# Fitting a minibinder to an archaeal histone

How does a binder cover a greasy patch that is bordered by charges? Subunit A of the archaeal histone HAN1 presents helical isoleucines and leucine alongside acidic side chains, next to a glycine-rich loop carrying an arginine. Burying hydrocarbon is favorable, but taking water away from an unpartnered charge is costly.

The target sequence: MVELSISACERLIKKGGGERVSKEAAEELAKILEEIGVDISKQASTMALHAKRKTVKADDIRLASKI

The starting design, an 88-residue minibinder with two helices: SSAAGAGSAAERSRQRALRGIATTLRAARNMRAKIRRALRRTQRELRNPPRGLRQQLQEREQRYKRWPRAFSRFIRVLEKDYREIEAE

Modelled complex:
């Protein structure tokens, strides 16, 4: 179940300078972004719960996304 | 004559497409390498984890194993696209 738009991922690849984008490339980028996004969101939600909040804040996301 | 002229415009379009894919490949490979370096650091820490951090480090290790594999699939598709355009 892909939540991210394939068209949006096509536009992201084209913004990187690609004049031609295969649908398969956009699909793989969408899978990457979704997997990473869900992983970051789970970690950020844990941080919010640890702080006794029900709302995930921007700082939770920033901390969770650091490599 | 006219065949040579038409071929030049198509060639410039093809080169732009190849350059665009190459740029994306470079970015994807760089990110994959960054994550793999972070994985190696995480694995070193797991040999003698600081008190209380083992589980956090184990979860980080699992993310840093999964993410590079996803990038590898994307890179493989881009490499195929590059070869197909290159062969035109």
């Amino acid at each position: 179940m892909v939540e991210l738009s394939i068209s949006a991922c096509e536009r992201l690849i084209k913004k990187g300078g690609g004049e031609r984008v295969s649908k398969e490339a956009a699909e793989e980028l969408a899978k990457i972004l979704e997997e990473i996004g869900v992983d970051i969101s789970k970690q950020a939600s844990t941080m919010a719960l640890h702080a006794k909040r029900k709302t995930v804040k921007a700082d939770d996301i920033r901390l969770a996304s650091k490599i | 004559s006219s065949a040579a002229g038409a071929g030049s415009a198509a060639e410039r379009s093809r080169q732009r497409a190849l350059r665009g894919i190459a740029t994306t490949l470079r970015a994807a490979r760089n990110m994959r390498a960054k994550i793999r370096r972070a994985l190696r650091r995480t694995q070193r820490e797991l040999r003698n984890p600081p008190r209380g951090l083992r589980q956090q480090l184990q979860e980080r290790e699992q993310r840093y194993k999964r993410w590079p594999r996803a990038f590898s699939r994307f890179i493989r598709v881009l490499e195929k696209d590059y070869r197909e355009i290159e062969a035109e």

Each step makes substitutions in the template, the best design so far. All structures and effects on binding are computed, not measured.

## Step 1: T24S, K34M and R63G

Problem: Binder T24 grazes target I13, K34 rests on target I67, and R63 lies against target D39 while hydrogen-bonding to Q43. What happens when all three change?

Solution: The combination is predicted to be harmful. No reliable binding geometry emerges, so contacts cannot identify the cause.

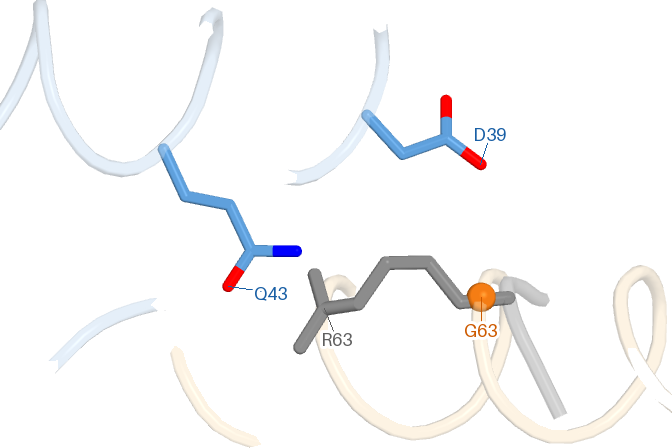
R63G near target D39 and Q43, with the old side chain gray, the new orange and target residues blue. Here and below, any dashes link polar atoms that lie close in one sampled model; a bond that most other predictions lack is treated as absent in the text.

## Step 2: A70G

Problem: A70, in the binder's second helix, only brushes target I32 and E35. What does removing its methyl group do?

Solution: It brings a large predicted gain and joins the template. G70 still brushes I32, while binder F74 gains target I13 and V77 loses target E28. Less bulk may let the helix settle better.

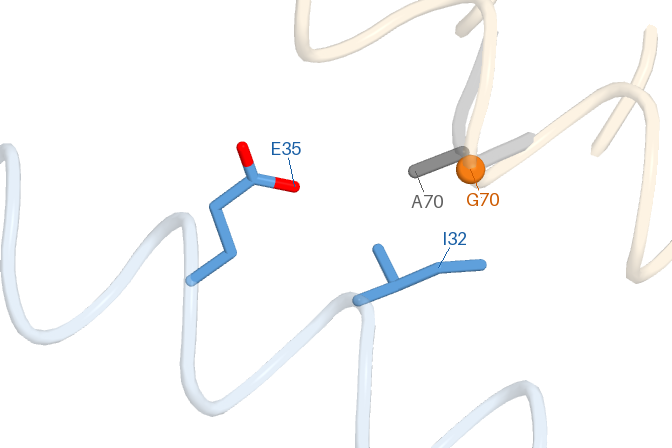
A70G beside target I32 and E35.

## Step 3: A38F

Problem: A38, in the binder's first helix, just reaches target I67. How does phenylalanine compare?

Solution: It scores far below the template. F38 finds no lasting contact, and binder K34 loses I67, suggesting that the ring fits poorly.

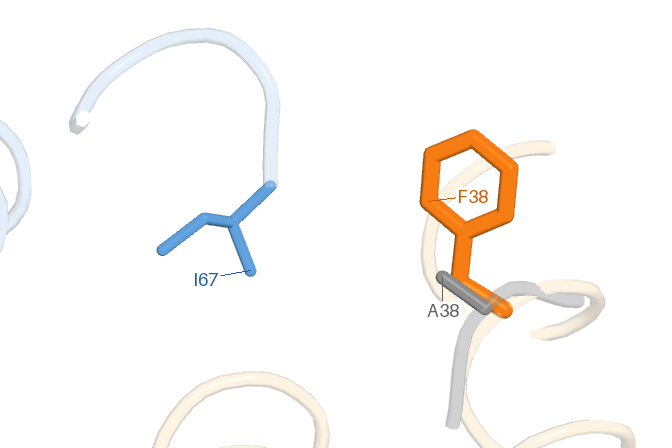
A38F near target I67.

## Step 4: E88N

Problem: The binder's last residue, E88, forms a salt bridge with target R20. What does a neutral amide change?

Solution: The design underperforms in silico. N88 has no stable partner, and binder F74 loses target I32. The missing charge pair probably matters.

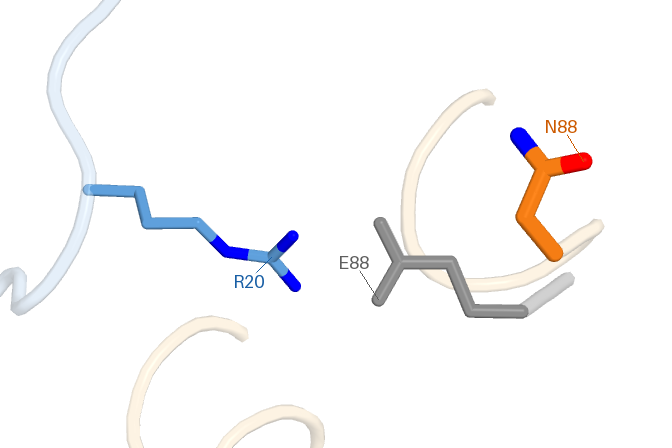
E88N near target R20.

## Step 5: W67Y

Problem: Binder W67 lies across target E35, I36 and D39, hydrogen-bonding to D39. How does tyrosine fare?

Solution: It is a predicted loss. Y67 keeps those interactions, although binder K34 loses target I67. The smaller ring may cover the surface less fully.

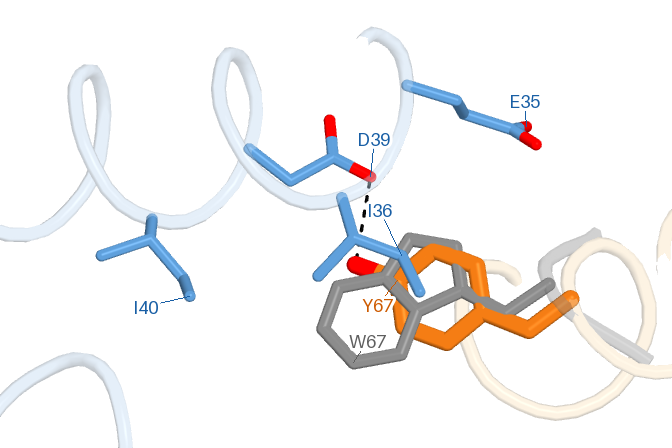
W67Y against target E35, I36, D39 and I40.

## Step 6: G20S, M31V and E88D

Problem: Binder G20 skims target G17 and G18, M31 grazes target I67, and E88 pairs with target R20. What follows from replacing them together?

Solution: The trio is predicted to be strongly deleterious. S20 brushes target I13, G16 and G17, V31 loses contact, and D88 keeps the salt bridge. Binder F74 loses target I32. No substitution can be blamed individually.

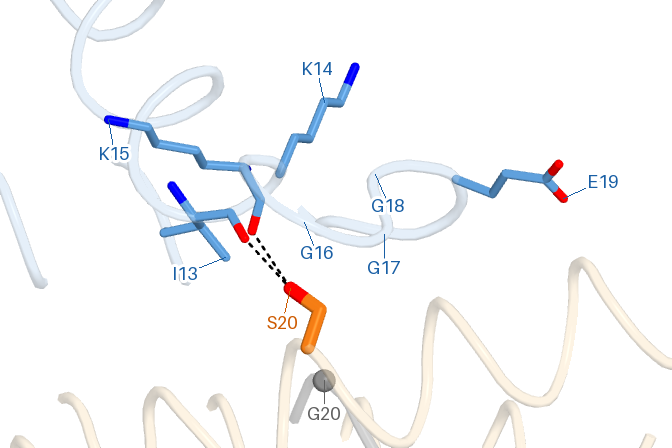
G20S beside target residues I13 through E19.

## Step 7: W67V

Problem: Binder W67 offers the target helix a broad ring and a hydrogen bond to D39. What if it becomes a compact, branched valine?

Solution: The variant scores far below the template and cannot be placed reliably on the target. Together with tyrosine, this suggests that the site favors a large aromatic.

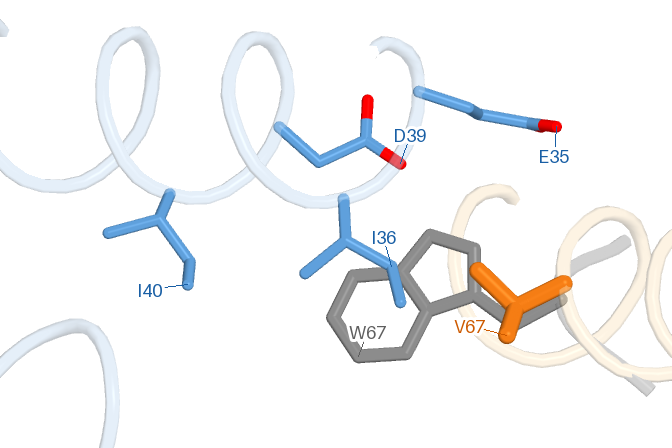
W67V with target E35, I36, D39 and I40.

## Step 8: R63E

Problem: Binder R63 contacts target D39 and hydrogen-bonds to Q43. What does reversing its charge do?

Solution: It is predicted to be neutral, and the template keeps arginine. E63 retains both contacts despite sharing D39's charge. New hydrogen bonds from binder R60 to the target backbone at A64 and K66 may offset the repulsion.

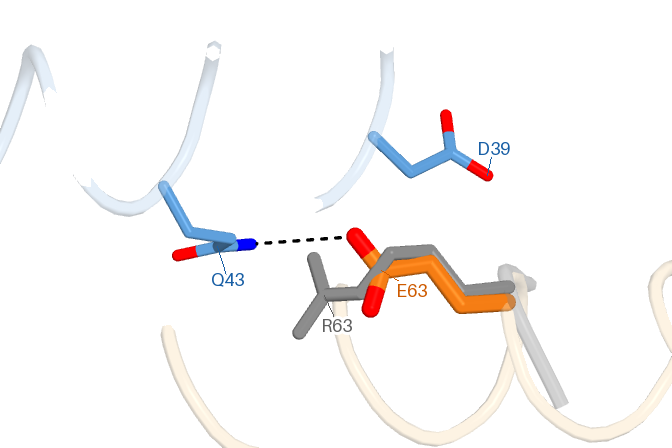
R63E near target D39 and Q43.

## Step 9: T24V

Problem: Binder T24 lightly touches target I13. What happens when its hydroxyl becomes a methyl?

Solution: Valine outperforms threonine in silico and enters the template. V24 packs against I13, probably because a nonpolar side chain better suits this hydrocarbon neighbor.

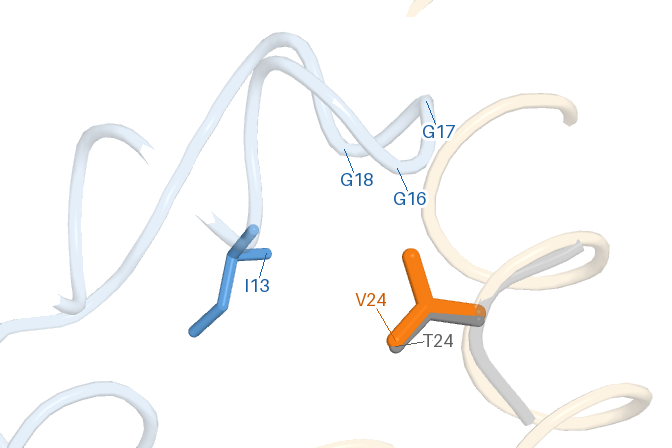
T24V beside target I13 and G16 through G18.

## Step 10: R66Y

Problem: Binder R66 forms salt bridges with target E35 and D39. How does an aromatic side chain compare?

Solution: The predicted loss is large. Y66 merely grazes E35, and binder W67 loses its contact with that residue. This acidic pair apparently favors a positive partner here.

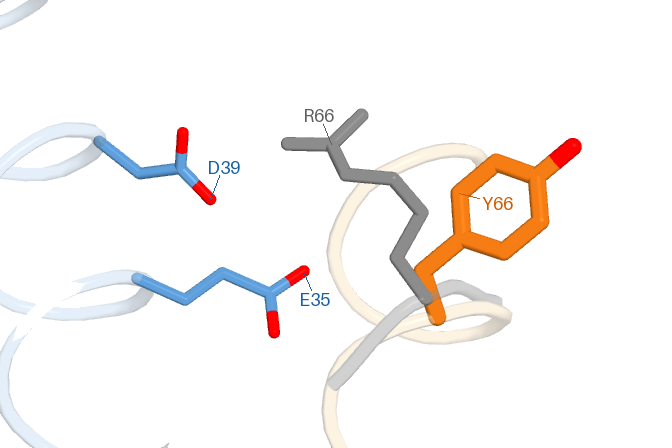
R66Y near target E35 and D39.

## Step 11: V24I

Problem: Binder V24 sits against target I13. Does another carbon matter?

Solution: It is predicted to be harmless, but valine stays. I24 reaches target I13 and G16, while binder F74 loses I13, perhaps an even trade.

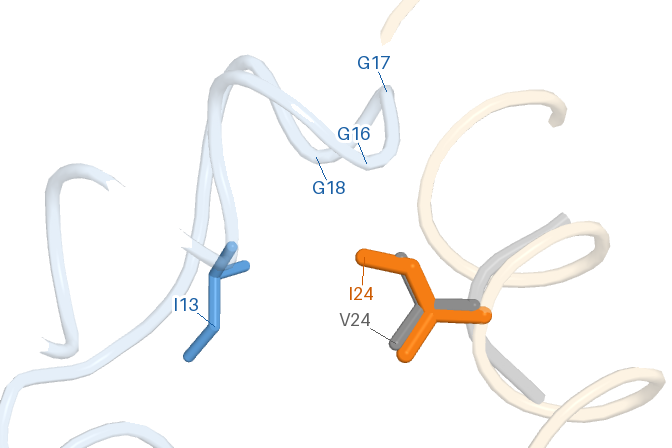
V24I beside target I13 and G16 through G18.

## Step 12: A17W

Problem: Binder A17 nestles against target R20. What does tryptophan do there?

Solution: It underperforms badly in silico. W17 still contacts R20, while binder V24 gains target G16 and F74 loses target I32. The bulk may shift the wider interface.

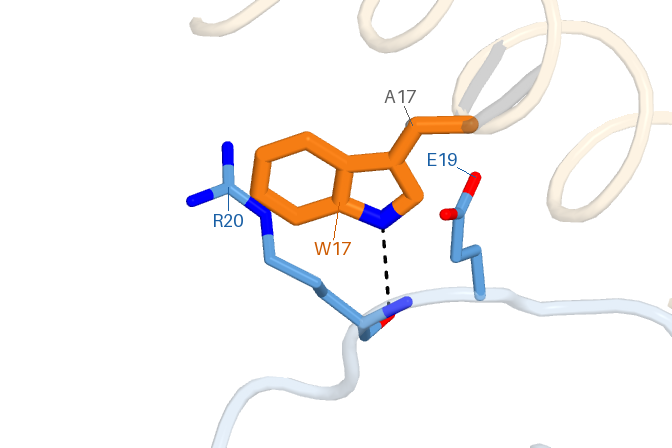
A17W near target E19 and R20.

## Step 13: I21L, V24T and I85V

Problem: Binder I21 skims target G18 and R20, V24 meets target I13, and I85 leans on target R20. How does this combination fare?

Solution: It is predicted to be very harmful. L21 remains peripheral, and T24 and V85 make only glancing contacts, although binder R16 gains packing against target E19. Thinner nonpolar packing is a plausible cause.

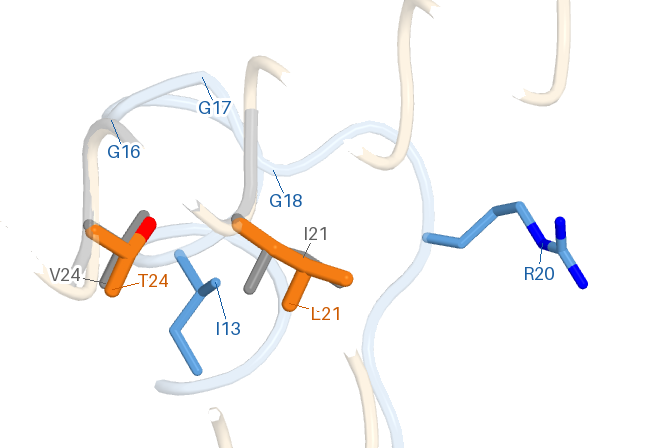
V24T and I21L near target I13, G16 through G18, and R20.

## Step 14: G70F

Problem: Binder G70 scarcely meets target I32. What does adding a ring do?

Solution: The design scores below the template. F70 packs against target K31, I32 and E35, but binder W67 loses E35. As with alanine, a side chain here may keep the helices from their preferred fit.

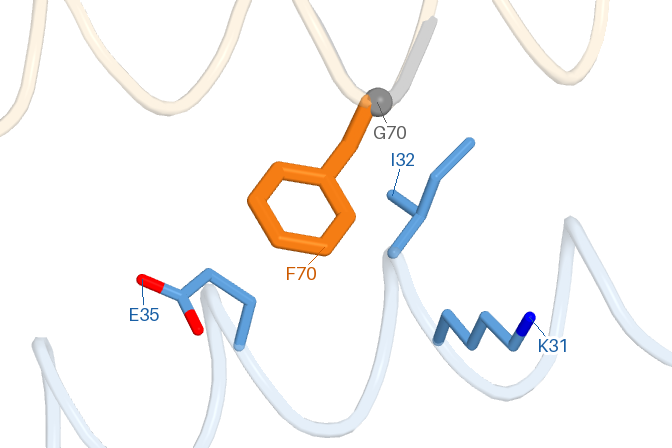
G70F against target K31, I32 and E35.

## Step 15: I21N, Q56A and P68A

Problem: Binder I21 brushes target G18 and R20, while binder Q56 and P68 have no consistent target contact. What comes of changing all three?

Solution: The set is predicted to be beneficial and is carried forward. N21 skims target G17 through R20, and neither new alanine makes steady contact. Binder A38 and R41 engage target I67, and R63 packs against target Q43, while W67 loses target E35 and F74 loses target I32. Removing proline may regularize the second helix, but no substitution is tested alone.

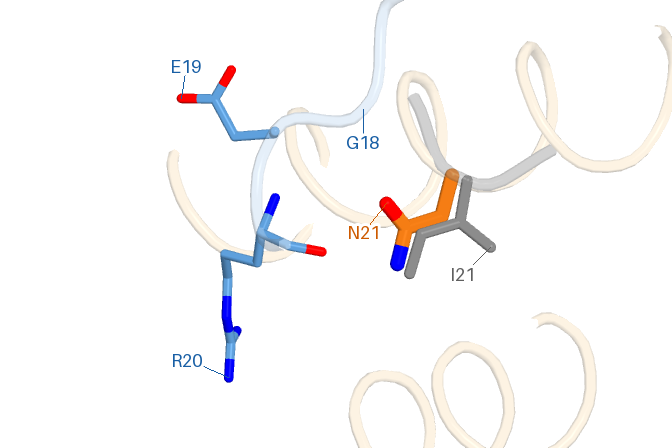
I21N beside target G18, E19 and R20.

## Step 16: D81L

Problem: Binder D81 hydrogen-bonds to target S22. What if it becomes nonpolar?

Solution: The change is predicted to be neutral, so aspartate stays. L81 rests on target V21, and binder N21 hydrogen-bonds to the backbone of target E19, possibly compensating for the lost bond.

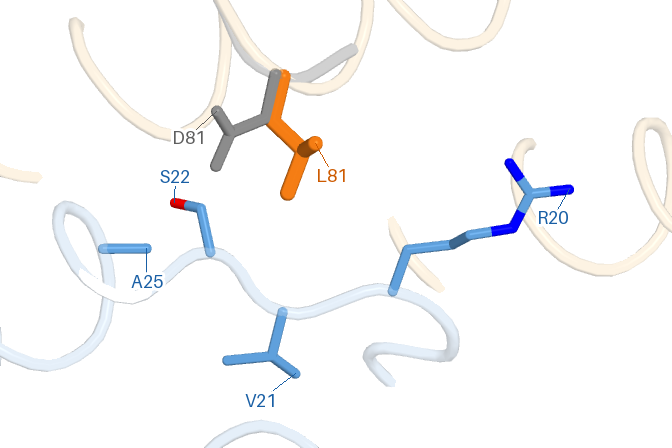
D81L among target R20, V21, S22 and A25.

## What this target wants

The best design comes from step 15. It carries I21N, T24V, Q56A, P68A and A70G, scores far above the start, and has a confidently predicted interface.

Its sequence: SSAAGAGSAAERSRQRALRGNATVLRAARNMRAKIRRALRRTQRELRNPPRGLRQALQEREQRYKRWARGFSRFIRVLEKDYREIEAE

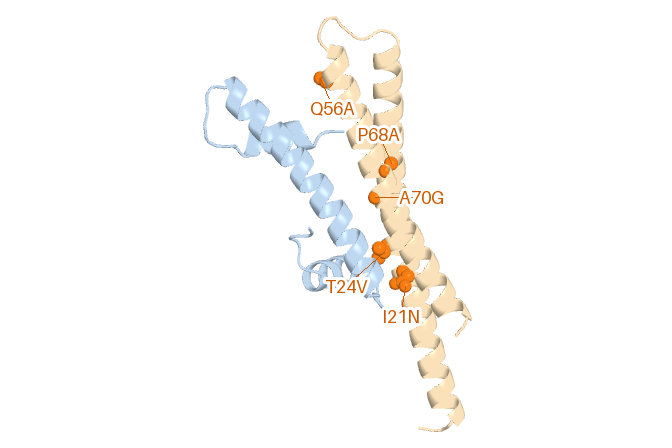
The final complex, with the target pale blue, the binder pale orange and substituted side chains as orange spheres.

The predictions favor a nonpolar core on the binder's second helix. W67 covers target I36, D39 and I40, F71 meets target I32 and I36, and F74 and V77 gather around target A25 and E28. Of these, only position 67 is varied, and tryptophan scores best. On the first helix, position 24 favors valine or isoleucine against target I13, while K34, A38 and R41 hold target I67.

Around that core, the modelled interface pairs opposite charges: binder R66 with target E35 and D39, R73 with target E28, and E88 with target R20. Binder position 63 tolerates glutamate, and 81 tolerates leucine.

The predictions disfavor removing the charge at binder positions 66 and 88, or placing large rings at 17, 38 and 70. They favor alanine at 17 and 38 and glycine at 70, even though a larger residue at 70 touches more of the target.